Nanobody mutations against a plant NTF2-related export protein

Target, an NTF2-related export protein from Magnoliopsida: MAETNKGRSEEEVARAFVNHYYHLFDNDRSSLSTLYNPTSLLTFEGQKIYGVEDIFNKLKQLPFDQCRHLISTVDSQPSSMAGGCGGILVFVSGSIQLHGEDHPLRFSQTFHLVPLPQGSFFIQNEMFRLNYG

Starting nanobody, numbered sequentially along the chain: QVQLQESGGGLVQAGGSLRLSCAASGRISDGLLLGWFRQAPGKEREFVTAIMWSVGYTNYADSVKGRFTISRDNAKNTAYLQMNSLKPEDTAVYYCAGVDAFLFAGENEYDYWGQGTQVTVSS

Predicted starting complex, target first:
Amino acid sequence: MAETNKGRSEEEVARAFVNHYYHLFDNDRSSLSTLYNPTSLLTFEGQKIYGVEDIFNKLKQLPFDQCRHLISTVDSQPSSMAGGCGGILVFVSGSIQLHGEDHPLRFSQTFHLVPLPQGSFFIQNEMFRLNYG
Amino acid sequence: QVQLQESGGGLVQAGGSLRLSCAASGRISDGLLLGWFRQAPGKEREFVTAIMWSVGYTNYADSVKGRFTISRDNAKNTAYLQMNSLKPEDTAVYYCAGVDAFLFAGENEYDYWGQGTQVTVSS
Repeated sequence: MAETNKGRSEEEVARAFVNHYYHLFDNDRSSLSTLYNPTSLLTFEGQKIYGVEDIFNKLKQLPFDQCRHLISTVDSQPSSMAGGCGGILVFVSGSIQLHGEDHPLRFSQTFHLVPLPQGSFFIQNEMFRLNYG
Repeated sequence: QVQLQESGGGLVQAGGSLRLSCAASGRISDGLLLGWFRQAPGKEREFVTAIMWSVGYTNYADSVKGRFTISRDNAKNTAYLQMNSLKPEDTAVYYCAGVDAFLFAGENEYDYWGQGTQVTVSS
């Protein structure tokens, strides 16, 4: 039978996004560039990186060639946009297991997903930080 | 690749209802965004509604909110568009279309398209 989503649509979109993003990162990192707008902004450990080309180059150069993200938490909330569009803020925490390393890296990451008029979402803003003791 | 086939179009009087179907076949990914578009004679094709296949998240154009409902049946690989309270301005060819749900591709770029089905609403 037909199914419609109610009450928690932003939370379900956020979970679908997180599954998609980290699958690509861990298995097909070159495809990540398709998720970004030419005007997207990534802040990586305090470094601001502007635009899809520079963001992709940064992510490609990370020493995470054989990594596996293990997600601990995913929080989300709707965001207000000009014109009342349904943006989604996503907060992720977890760990990154690198090949050959005994201790995983703990991290936090945020995304601001912005809808296109025809219903898909892209990453407008992103922040990433390793969590140290 | 996904293939899309619409059905259910026809002639209906204003105030009436009609249900369109979009049968999806081939490779249906969890990241599929399935939408309906329409094109009236002499006008540009416009977005009507879309549903994220994996989670059922829906989006509607303002002109159809409250009157149209999109849904899907994962067991039958079919999406439905229930159109209620139809108006003559809803007359158009309706197209089922698909694209990745998390993709910056420009505002009008769905990748997969059905052949269209005619809906005519008489006054």

All structures and effects on binding described here are computed predictions that no experiment has tested.

Round 1. Q: The binder's Phe102, in CDR3, fills a pocket formed by target Val13, Ala16, Phe17, His20 and Phe121. What does F102Y do? A: The predicted effect is strongly negative, and the starting nanobody remains the working design. No reliable pose emerges, but the largely nonpolar pocket may be unable to accommodate the added hydroxyl.

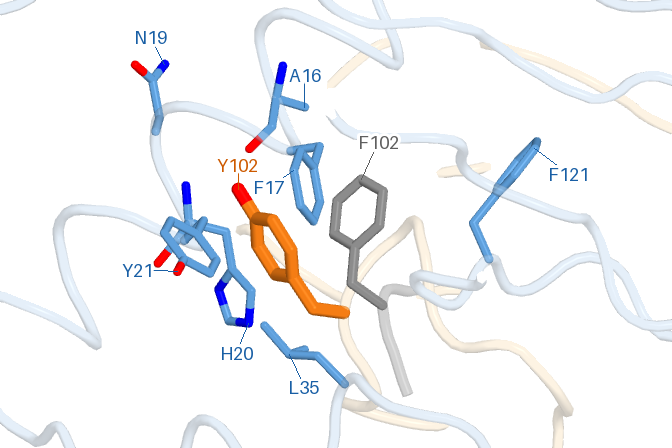
F102Y overlaid on the earlier pose near target Phe17, His20 and Phe121, with the old side chain gray, the new one orange and target residues blue. Only one of the repeated predictions is pictured each time, with dashes for its possible hydrogen bonds; some don't hold up in repeat predictions, and the text doesn't count them.

Round 2. Q: In CDR2, Tyr57 rests against target Ser9, Val13 and Phe121. How does Y57L fare? A: It is expected to reduce affinity and is dropped. Leucine keeps target Phe121 and reaches Asn5 but loses Ser9 and Val13, while binder Phe47 leaves target Gln118. The broad ring probably covers this helix better.

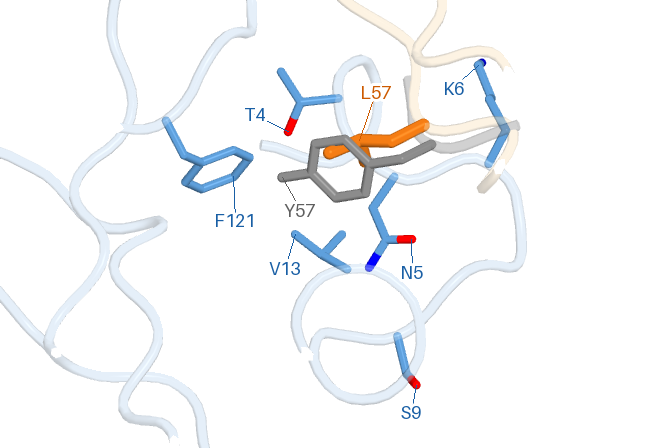
Y57L with target Asn5, Ser9, Val13 and Phe121.

Round 3. Q: CDR3's Ala105 only grazes target Leu116. What follows from A105V? A: Predicted affinity is essentially unchanged, so alanine stays. Valine finds no lasting contact, suggesting that its extra bulk goes unused in this pose.

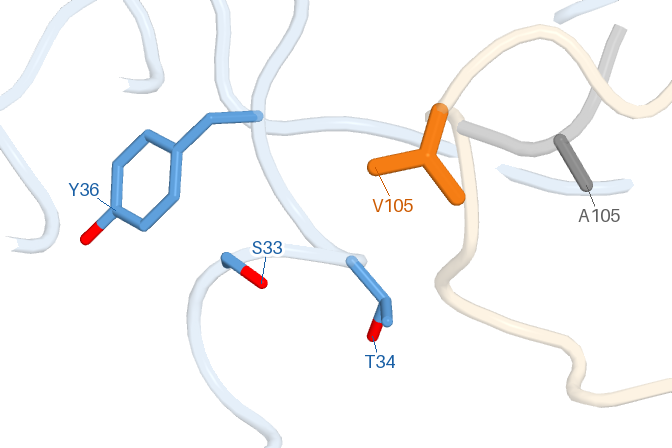
A105V near target Ser33, Thr34 and Tyr36, with the old binder overlaid on the new pose.

Round 4. Q: CDR3's Phe104 shares a backbone hydrogen bond with target Thr34 and lies against Tyr36, Asn37, Pro38, Leu116 and Phe122. What happens with F104I? A: The variant is expected to be a weaker binder and is set aside. The pose moves, isoleucine merely brushes target Thr34, Leu116 and Phe121, and binder Leu103 loses its hydrogen bonds to target Ser120 and Phe121. Branching near the backbone may fit poorly here.

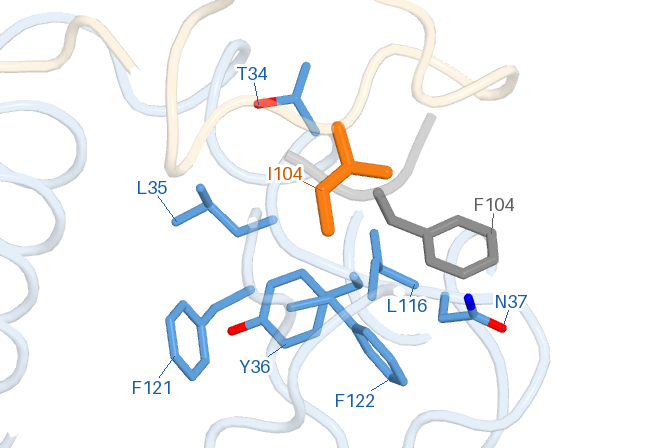
F104I with target Thr34, Tyr36, Leu116, Phe121 and Phe122.

Round 5. Q: Gly56 in CDR2 has no consistent contact with the target. What is the effect of G56S? A: The prediction is neutral, and glycine remains. Serine hydrogen-bonds to target Glu12, while binder Tyr57 trades target Ser9 for Gly119. The new bonds may do little more than replace bonds to water.

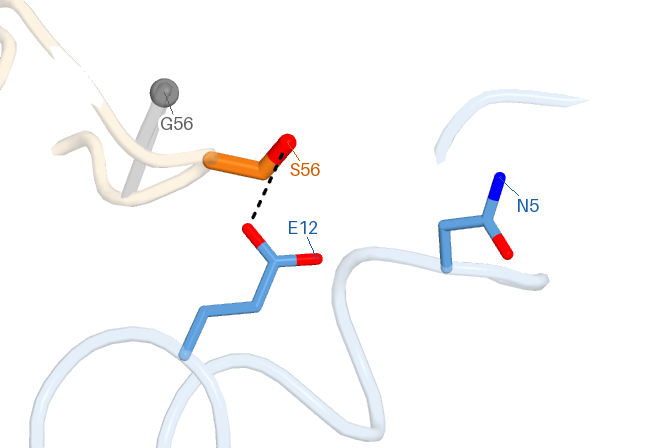
G56S with target Asn5 and Glu12.

Round 6. Q: CDR3's Leu103 touches target Thr34 and hydrogen-bonds through its backbone to Ser120 and Phe121. How does L103Y compare? A: Affinity is expected to stay about level, so the mutation is not kept. Tyrosine retains the target Thr34 contact and Phe121 bond but loses the Ser120 bond. Its ring apparently finds nothing new to cover.

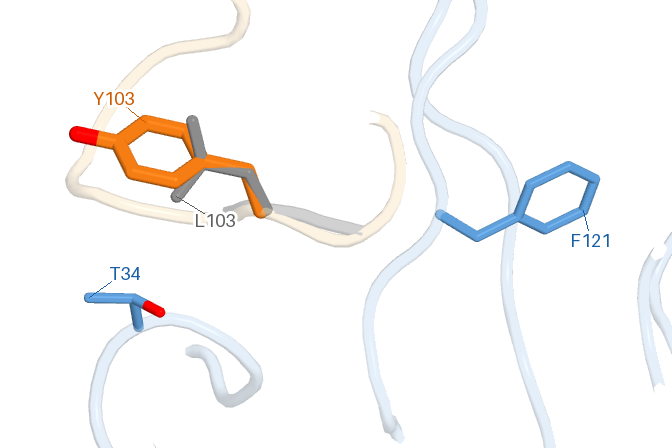
L103Y with target Thr34 and Phe121.

Round 7. Q: Met52 in CDR2 sits against target Val13 and Phe121. What comes of M52L? A: The predicted effect is negative, and methionine stays. Leucine touches only target Val13, and binder Tyr110 no longer leans on target Gln118. Methionine's longer, flexible chain probably reaches both partners more easily.

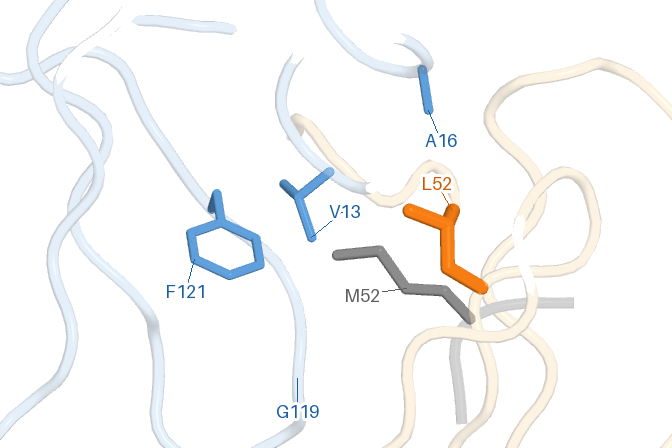
M52L with target Val13 and Phe121.

Round 8. Q: Binder Phe104 still bonds to target Thr34 and covers the patch around Tyr36 and Phe122. What does F104Q do? A: It is expected to reduce affinity and is discarded. Glutamine preserves the backbone bond but none of the packing, and binder Tyr110 loses its packing against target Gln118. In this pose, the patch seems to favor the nonpolar ring.

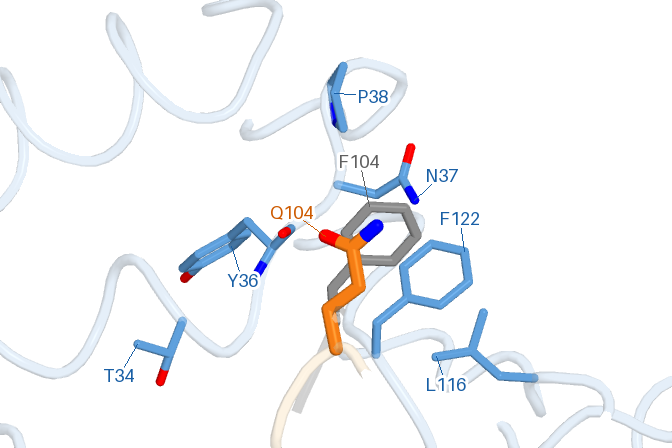
F104Q with target Thr34, Tyr36, Pro38, Leu116 and Phe122.

Round 9. Q: Binder Leu103 still lies against target Thr34, bonded to Ser120 and Phe121. What about L103F? A: This variant is expected to be a stronger binder and becomes the working design. The pose shifts as CDR3 slides by one residue, placing Phe103 in the target's Val13, Ala16, Phe17, His20 and Phe121 pocket. Binder Phe102 takes over Ala101's backbone bond to target Phe121, and binder Phe104 inherits the bonds to target Ser120 and Phe121. The new alignment may seat the loop more comfortably.

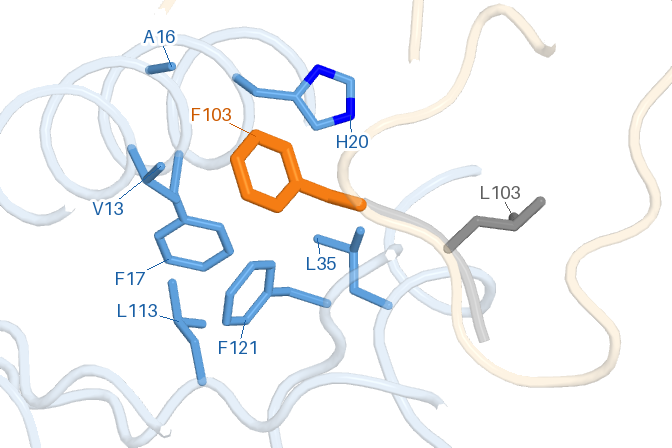
L103F with target Val13, Ala16, Phe17, His20 and Phe121.

Round 10. Q: CDR3's Tyr110 hydrogen-bonds to the backbone of target Gln118. How does Y110F perform? A: A weaker binder is expected, so tyrosine is retained. Phenylalanine rests against target Gln118 but lacks the hydroxyl, and the lost bond is the likely cost.

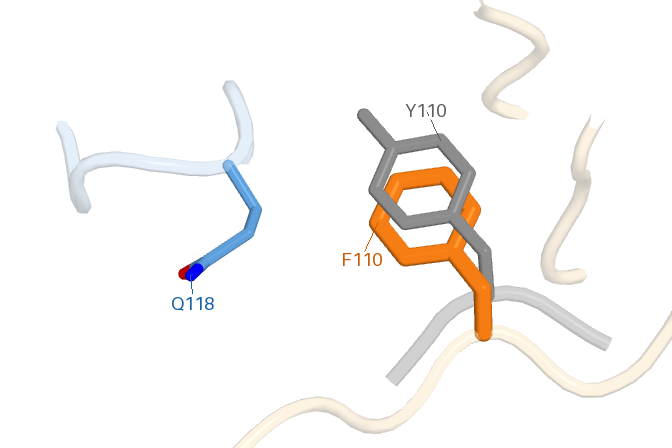
Y110F with target Gln118.

Round 11. Q: Binder Phe104 now engages target Ser120 and Phe121 through backbone hydrogen bonds. What results from F104R? A: It is expected to enhance affinity and joins the working design. Both bonds persist, and binder Phe37, Ala105 and Gly106 gain contacts with target Gln118, Leu35 and Asn37, respectively. Arginine's side chain gains no partner, so the benefit may be indirect. Unlike in rounds 4 and 8, this position has no ring packing to lose.

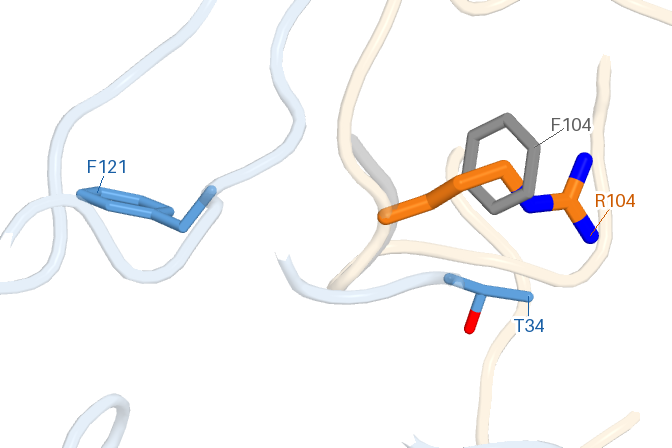
F104R with target Thr34 and Phe121.

Round 12. Q: Binder Ala105 now shares a backbone bond with target Thr34 and nestles against Leu35, Tyr36, Asn37 and Phe122. What does A105I bring? A: The predicted effect is sharply negative, and alanine stays. Isoleucine keeps these contacts except target Leu35, while binder Gly106 loses its bond to target Asn37. Crowding is plausible, since valine was tolerated only before this position moved into the patch, but such modest losses do not fully explain the drop.

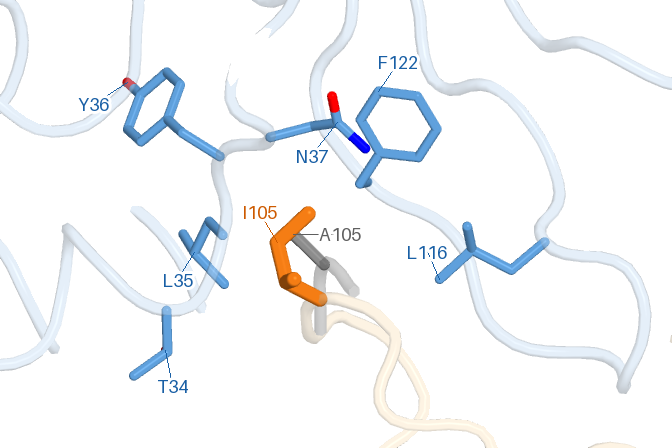
A105I with target Thr34, Leu35, Tyr36, Asn37 and Phe122.

Round 13. Q: Binder Phe103 occupies the pocket of target Val13, Ala16, Phe17, His20 and Phe121. How does F103W fare? A: It is expected to be a much weaker binder and is rejected. Tryptophan touches the same residues, but the pose moves. The contacts alone do not explain the result, though the larger ring may be too big to seat well.

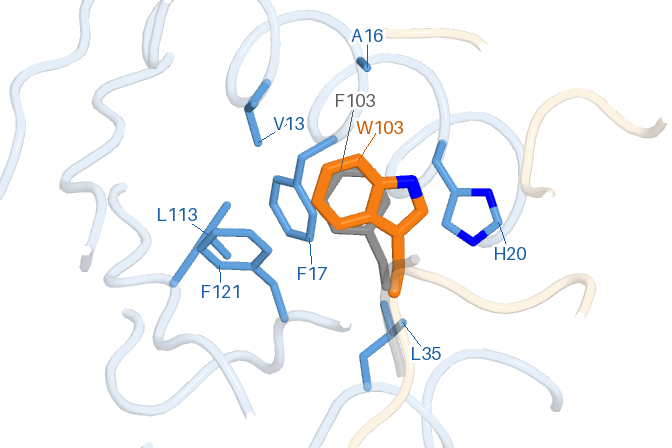
F103W with target Val13, Ala16, Phe17, His20 and Phe121.

Round 14. Q: With binder Phe103 still in that pocket beside target Phe121, what does F103V do? A: It is expected to reduce affinity, so phenylalanine remains. Valine makes only a backbone bond to target Phe121, binder Phe102 returns to target Val13 and Ala16, and binder Arg104 loses its bond to target Ser120. The loop appears to slip back, perhaps because valine is too small to hold the pocket.

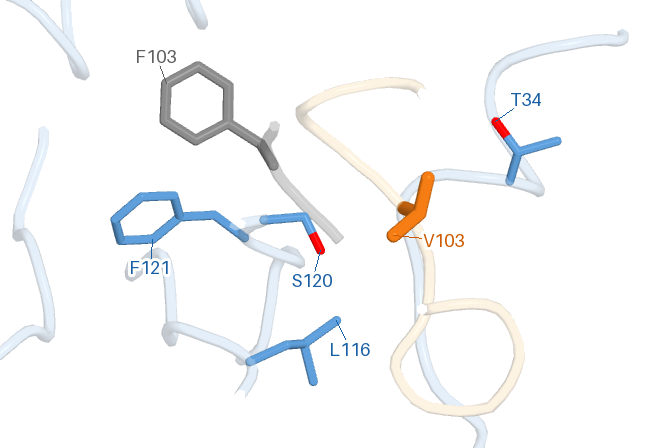
F103V near target Thr34, Ser120 and Phe121, with the old binder overlaid on the new pose.

Round 15. Q: The backbone of CDR3's Gly106 hydrogen-bonds to target Asn37. What follows from G106S? A: Little change in affinity is expected, and glycine is kept. Serine gives up the bond and lightly touches target Leu116, suggesting that the bond contributes little.

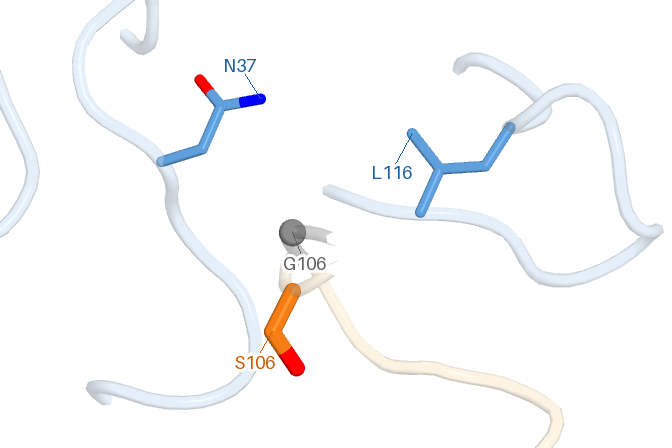
G106S with target Asn37 and Leu116.

Round 16. Q: Leu33 in CDR1 lies against target Gly119 and Ser120. How does L33I compare? A: The predicted effect is negligible, so leucine stays. Isoleucine keeps only target Ser120, while binder Tyr57 gains a bond to the backbone of target Gly86. These small changes may offset each other.

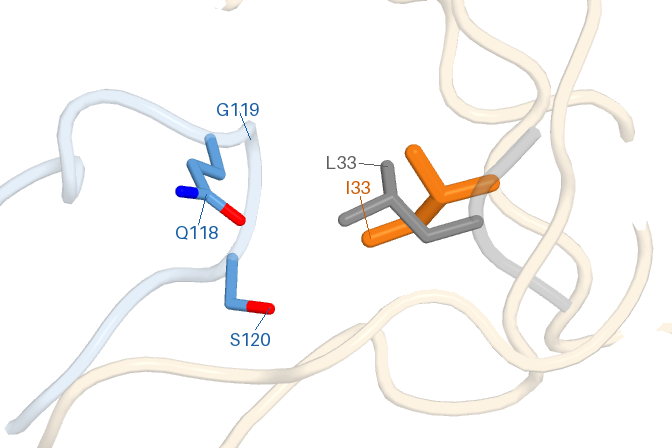
L33I with target Gln118, Gly119 and Ser120.

Round 17. Q: CDR3's Glu107 makes no sustained contact with the target. What happens with E107L? A: The predicted effect is positive, and the mutation enters the working design. Leucine just brushes target Leu116, Gln118 and Ser120, while binder Ala105 loses target Leu35 and binder Gly106 loses its bond to target Asn37. These contacts hardly explain the gain, though removing a charge near target Leu116 may help.

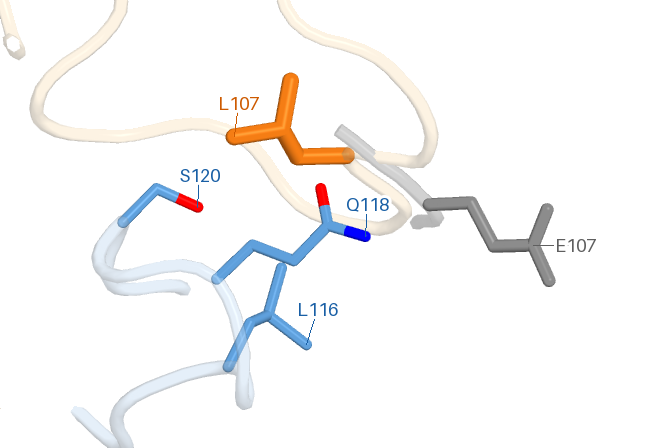
E107L with target Leu116, Gln118 and Ser120.

The best design carries L103F + F104R + E107L. It has a confidently modeled interface and is expected to be a much stronger binder than the starting nanobody.

Final sequence: QVQLQESGGGLVQAGGSLRLSCAASGRISDGLLLGWFRQAPGKEREFVTAIMWSVGYTNYADSVKGRFTISRDNAKNTAYLQMNSLKPEDTAVYYCAGVDAFFRAGLNEYDYWGQGTQVTVSS

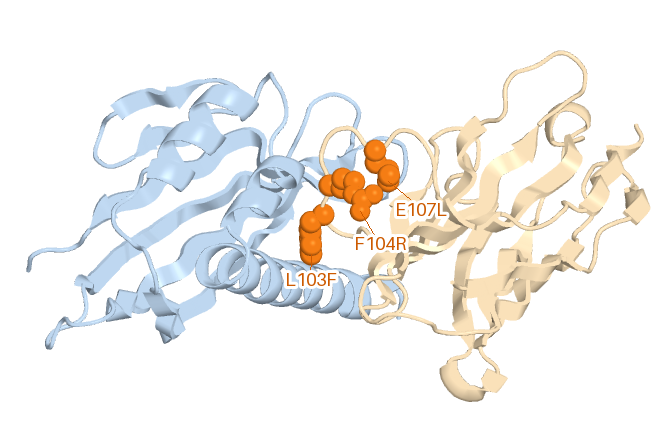
The final complex, with the target pale blue, the binder pale orange and side chains that differ from the start shown as orange spheres.

The predictions favor a phenylalanine in the target pocket of Val13, Ala16, Phe17, His20 and Phe121, best supplied from binder position 103. On either side, binder residues 102 and 104 pair their backbones with the target strand at Phe121. In this alignment, arginine is preferred to phenylalanine at 104, and a small alanine at 105 suits the patch at target Tyr36 and Phe122. Leucine is favored over glutamate at binder position 107.

Around this core, the models favor flexible Met52 and aromatic Tyr57 on the binder against target Val13 and Phe121, and the hydroxyl of binder Tyr110 for the backbone of target Gln118. They argue against tyrosine or tryptophan in the pocket, valine at binder position 103, isoleucine at 105, and leucine at 52 or 57. Because CDR3 can slide, each of its side chains should be chosen for the target surface it currently faces.